User: The target is large ribosomal subunit protein bL17 from Bacillota.

Target sequence: MGYRKLQRTKSQRKALLRDLTTNLILNGKIQTTEARAKEVRRQAEKMITLGKRGDLAARRLAATYLRDVEDENKIKNATNAEDIVEQKAVKTLFSDVAPRFKSRNGGYTRIYKLGQRRGDAAPMALLEFVD

Starting binder: SALKERLLREKSEGISAEIESYLKNDGADISDEAKDIAEDFFAAVEEGDYINAIRILAKLVRILREGETSIEHKIAKVLFAHLQDLLNTLQSHQ

Folding the sequences together gives this model.
Amino acid sequence: MGYRKLQRTKSQRKALLRDLTTNLILNGKIQTTEARAKEVRRQAEKMITLGKRGDLAARRLAATYLRDVEDENKIKNATNAEDIVEQKAVKTLFSDVAPRFKSRNGGYTRIYKLGQRRGDAAPMALLEFVD
Amino acid sequence: SALKERLLREKSEGISAEIESYLKNDGADISDEAKDIAEDFFAAVEEGDYINAIRILAKLVRILREGETSIEHKIAKVLFAHLQDLLNTLQSHQ
């Protein structure tokens, strides 16, 4: 049981990391466990590096990693095709987030420790983009 | 309405035929990822799932815009116009 259980847990963890990274890009900050914040930081800084490149190859790599958030209600209500073509997280990364860091070579995020969560005592953190 | 559904079907089937022509004539310049998405579009049209077909077509336009070849970029422009026409049909009351 342990071998397949470990593989399933690894896949679930990768999906969570993609979601958290996508949410960080969309919202500018996330709250999560300290361990997850450190992992998301690595992925988010990779995404920012892609955004700083700015070329089509970099955009494609980012689009492969970041979550597609299009849903059926958005399609049903859309009147402008551009609104359903572009991934919001990819647009935000390349248009808003990455330009903030064009002159910086790394260190794009900061982790603030928030103390332990009630219940399971997990060490919590706020991860956000630096100014 | 039955008129709206018939228009969506006819337009989507026309788009499928056009994409099939691109794959036949320009397939060497189209990425495998775009080809896979095109197959998903064909399946959605065949099933009559036009909301999903529109979603998949939007994804195809995005992938082609981000493609490596000028052929992909040209196809993306054409398919974008078709995507807009499908949305107009979807939002119509007739």

Reply: All structures and changes in binding described here are computed, not measured.

User: Would alanine in place of Ile51, with tyrosine in place of Arg55, make the binder better?

Reply: Probably not; it looks far worse. In the binder's third helix, Ile51 rests against target Glu72, Ile75 and Lys76, and Arg55 against Ile75. The variant has no reliable pose, and the two effects cannot be separated here.

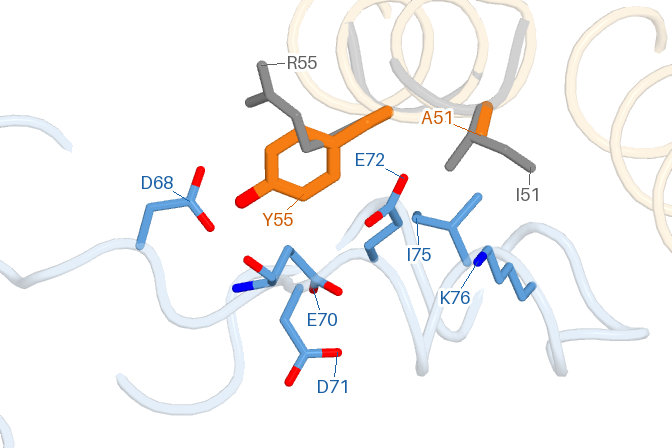
Tyr55 and Ala51 overlaid on the starting pose near target Glu72, Ile75 and Lys76, with old side chains gray, new ones orange and target residues blue. The close-ups each come from a single predicted structure, whose polar contacts are dashed; the text follows the consensus of the predictions, so the two can differ.

User: Does tyrosine in place of Ile51, with glutamine in place of Glu66, leave binding better or worse?

Reply: Worse, by prediction, again without a convincing pose. Glu66 only grazes target Arg59, Arg60 and Ala63. Tyrosine may fit Ile51's site poorly, though either replacement could be responsible.

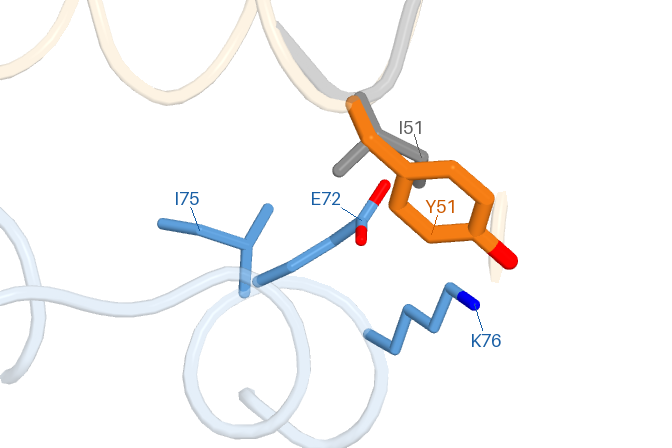
Tyr51 overlaid on the starting pose beside target Glu72, Ile75 and Lys76.

User: Tell me what alanine in place of Val61 does to affinity.

Reply: It lowers predicted affinity sharply. Val61, also in the third helix, meets target Val85. No dependable pose emerges with alanine, which suggests this small hydrophobic contact matters.

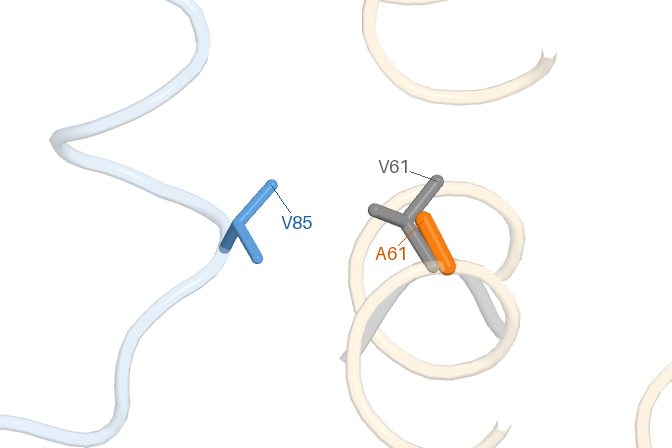
Ala61 overlaid on the starting pose beside target Val85.

User: What happens to affinity with tyrosine in place of Arg55 and leucine in place of Glu66?

Reply: Predicted affinity rises, making this the current lead. Tyr55 keeps the contact with target Ile75, adds Asp68 and Glu70, and hydrogen-bonds to Asp68. Leu66 lies against target Arg59, whose long side chain offers nonpolar surface. Both may help, although binder Arg62 loses its hydrogen bond to target Gln87.

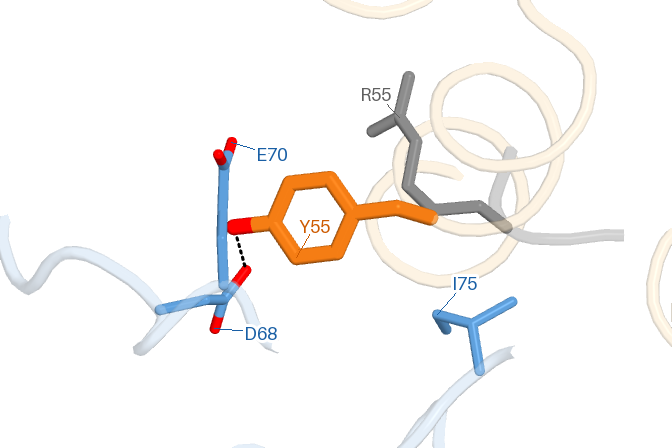
Tyr55 in place of Arg55, with target Asp68, Glu70 and Ile75.

User: Would methionine in place of Ile51, with asparagine in place of Leu66, improve the current lead?

Reply: Probably not; it looks worse. Met51 touches the same three target residues as isoleucine. Asn66 makes a backbone hydrogen bond to target Arg60 but gives up the packing on Arg59. That loss, or methionine's flexibility, could be the cost.

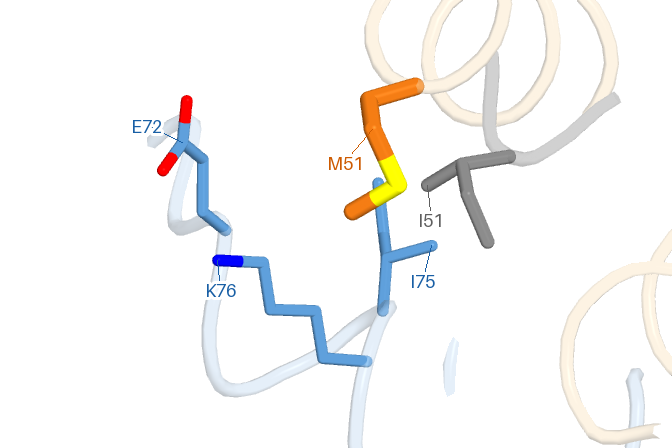
Met51 with target Glu72, Ile75 and Lys76.

User: Is binding better or worse with tyrosine in place of Ala58 and asparagine in place of Gln91?

Reply: Much worse, as modelled, with no trustworthy pose. Ala58 sits against target Ile84 and Val85, where a ring may not fit. Gln91, in the fourth helix, hydrogen-bonds to the backbone of target Lys76 and Ala78, which the shorter asparagine may not reach.

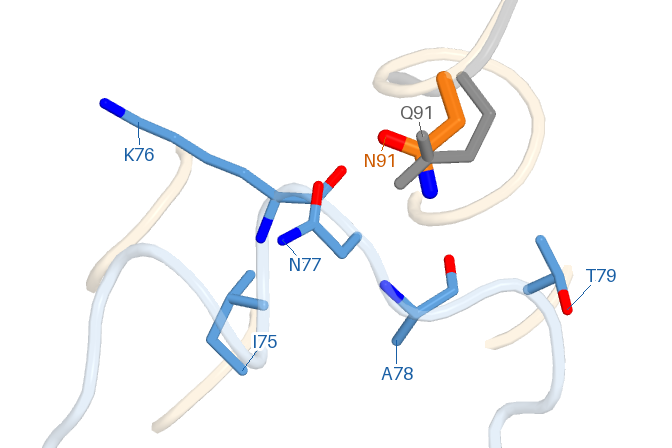
Asn91 overlaid on the lead's pose near target Lys76 and Ala78.

User: What does glutamate in place of Asn52, with alanine in place of Arg62, do to affinity?

Reply: It raises expected affinity, and both carry forward. Asn52 has no stable contact, whereas Glu52 forms a salt bridge with target Arg67, which Tyr55 now also touches. Ala62 keeps contact with target Gln87 but gives up arginine's salt bridge to Asp68 and hydrogen bond to the Val85 backbone. Those bonds appear dispensable in this combination.

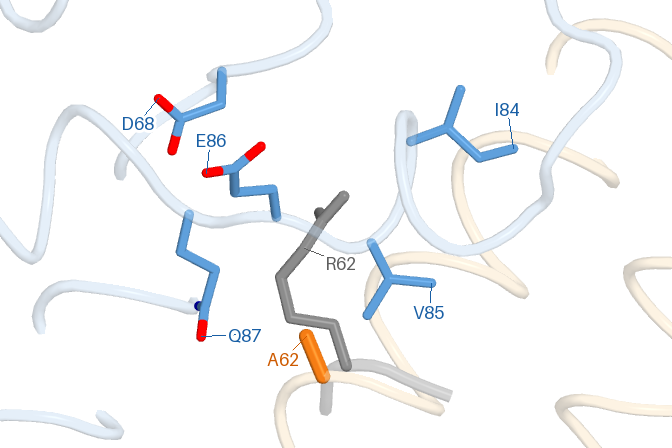
Ala62 in place of Arg62, near target Asp68, Val85 and Gln87.

User: What happens with alanine in place of Ile63 and aspartate in place of Glu68?

Reply: Computed affinity falls steeply. Ile63 covers target Arg60 and Ala63, while alanine makes no lasting contact. The binder's Asp68, in a loop, keeps glutamate's salt bridge to target Arg60, so the lost packing is the likelier cause.

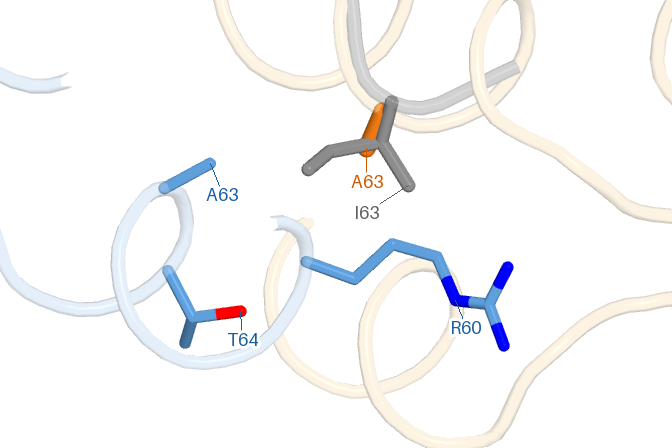
Alanine in place of binder Ile63, with target Arg60, Ala63 and Thr64.

User: Would arginine in place of Leu87 make the binder better?

Reply: Probably not; it looks far worse, and no credible pose is found. Leu87, in the fourth helix, lies on target Ala78, Ala81 and Ile84. This nonpolar patch presumably accommodates a long, charged side chain badly.

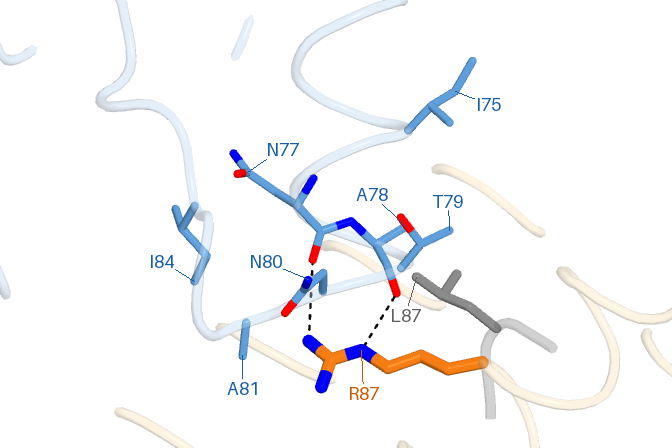
Arg87 near target Ala78, Ala81 and Ile84.

User: Does histidine in place of Arg65, with glutamate in place of Leu66, leave binding better or worse?

Reply: Far worse, by prediction. His65 touches target Glu82 but loses arginine's salt bridge to it. Glu66 retains a backbone hydrogen bond to target Arg60, without leucine's packing on Leu56, Arg59 and Arg60. Binder Val61 also leaves target Val85, and new salt bridges elsewhere apparently fail to compensate.

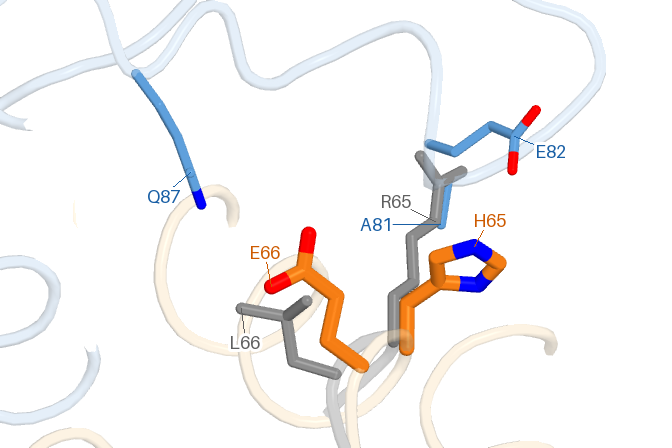
Glu66 and His65, with the old binder overlaid on the new pose, and target Ala81, Glu82 and Gln87.

User: Tell me what aspartate in place of Ala28, with glycine in place of Ala58, does to affinity.

Reply: It raises predicted affinity, giving a new lead. Loop position 28 has no steady target contact either way, and Gly58 only brushes target Ile84, Val85 and Gln87. Tyr55 gains a hydrogen bond to the target's Asp68 backbone, and Gln91 meets target Lys76. The binder may settle differently, but the contacts give no clear explanation.

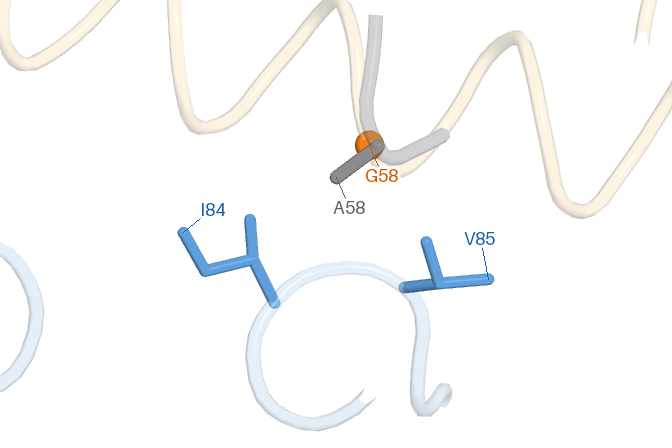
Gly58 in place of Ala58, beside target Ile84 and Val85.

User: What happens with aspartate in place of both Glu52 and Ile54?

Reply: Modelled affinity drops heavily, and the pose becomes uncertain. Asp52 may be too short for glutamate's salt bridge to target Arg67. Asp54 puts a charge where isoleucine meets hydrophobic target Ile75. Either could do the damage.

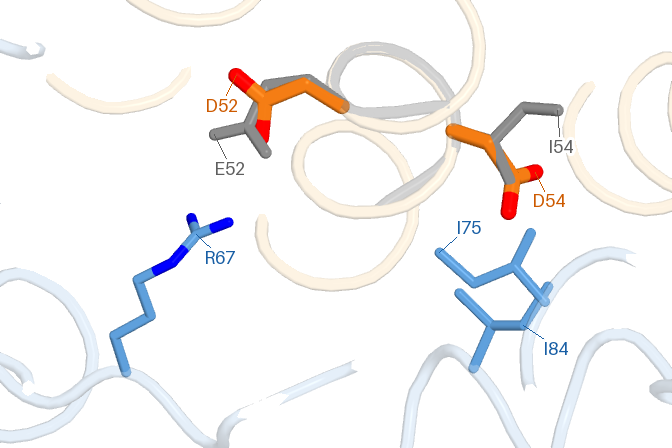
Asp52 and Asp54 overlaid on the lead's pose, with target Arg67, Ile75 and Ile84.

User: Would alanine in place of Val61 improve the current lead?

Reply: Probably not; it looks far worse here too. This time there is a pose, in which alanine scarcely reaches target Val85. Binder Ile37 and Lys59 also lose contacts, so valine may help seat the wider interface.

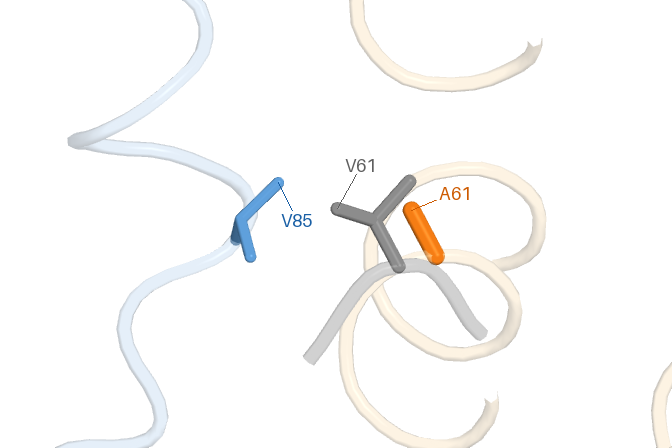
Ala61 beside target Val85.

User: Is binding better or worse with aspartate in place of Glu47 alongside alanine in place of Val61?

Reply: Much worse, as computed. Glu47, in the second helix, only grazes target Arg8, and aspartate has no consistent contact. Ala61 loses target Val85, and binder Glu33 loses its salt bridge to target Arg60. Given the earlier rounds, Ala61 is probably enough to explain this.

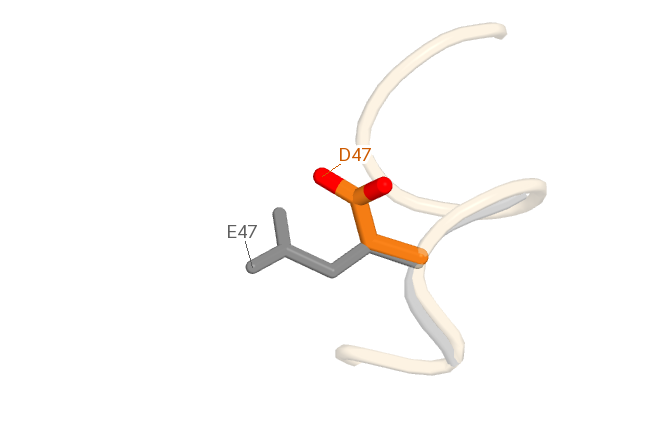
Asp47, with the old binder overlaid on the new pose and no target residue close enough to draw.

User: What does alanine in place of Ile51 do to affinity on its own?

Reply: It lowers predicted affinity greatly and leaves no reliable pose. Alanine is presumably too small to span target Glu72, Ile75 and Lys76. This replacement could therefore account for the first round's result too.

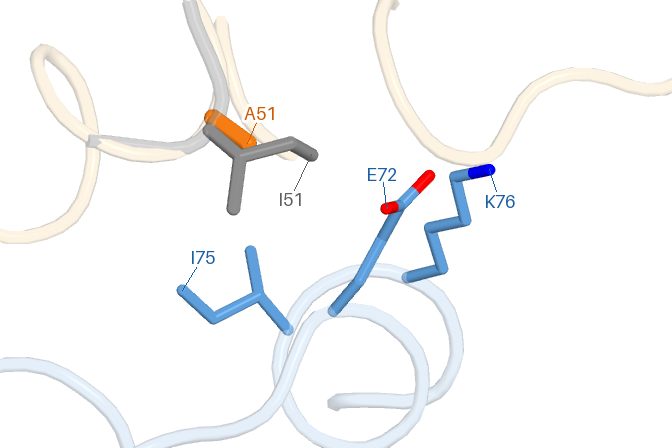
Ala51 overlaid on the lead's pose beside target Glu72, Ile75 and Lys76.

User: What happens to affinity with glutamate in place of Leu3?

Reply: Expected affinity rises, and this becomes the current lead. Neither residue at this first-helix position holds a target contact. Binder Glu33 and Ile63 gain contact with target Thr64, while Lys59 loses it and Tyr55 loses its backbone hydrogen bond to target Asp68. These shifts do not clearly explain the gain.

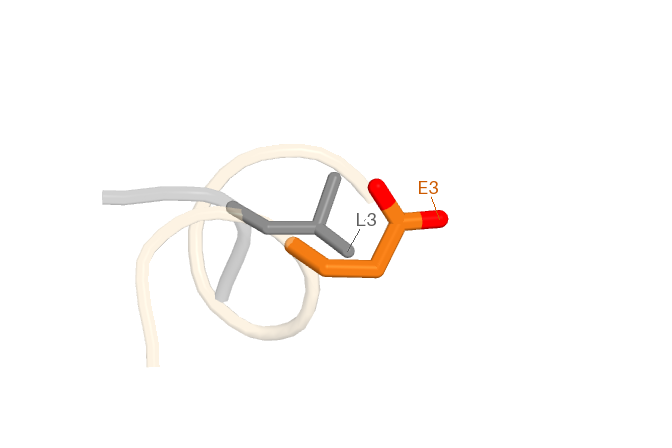
Glu3 in place of Leu3, with no target residue close enough to draw.

User: Which design is best overall, and what does this target want?

Reply: The current lead is best, predicted to bind far better than the start. It carries Glu3, Asp28, Glu52, Tyr55, Gly58, Ala62 and Leu66.

Final binder: SAEKERLLREKSEGISAEIESYLKNDGDDISDEAKDIAEDFFAAVEEGDYIEAIYILGKLVAILRLGETSIEHKIAKVLFAHLQDLLNTLQSHQ

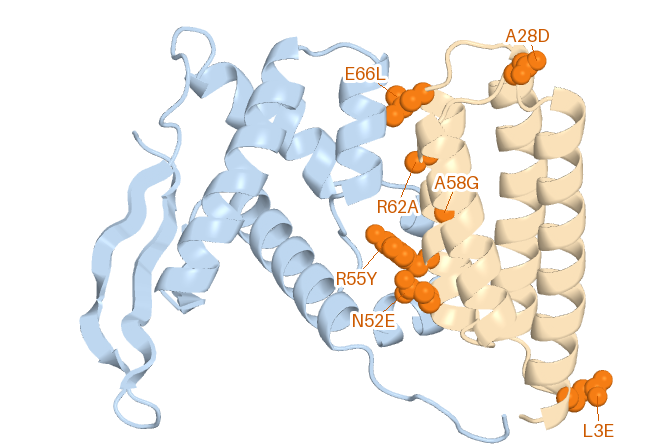
The final complex, with the target pale blue, the binder pale orange and side chains that differ from the start as orange spheres.

The predictions favor hydrophobic side chains from the binder's third and fourth helices. Single replacements give the firmest evidence, supporting Ile51 against target Ile75 and its neighbors, Val61 against Val85, and Leu87 against Ala81 and Ile84. Paired replacements suggest keeping Ile54 and Tyr55 on target Ile75, Ile63 and Leu66 around target Arg60, and a very small residue at 58.

Around that packing, the favored design pairs binder Glu52 with target Arg67, Glu33 and Glu68 with target Arg60, and Arg65 with target Glu82, while Gln84 and Gln91 hydrogen-bond to the target backbone. The predictions argue against trimming hydrophobic anchors to alanine or putting charges on the nonpolar patches and, less certainly, against bulky rings at 51 or 58.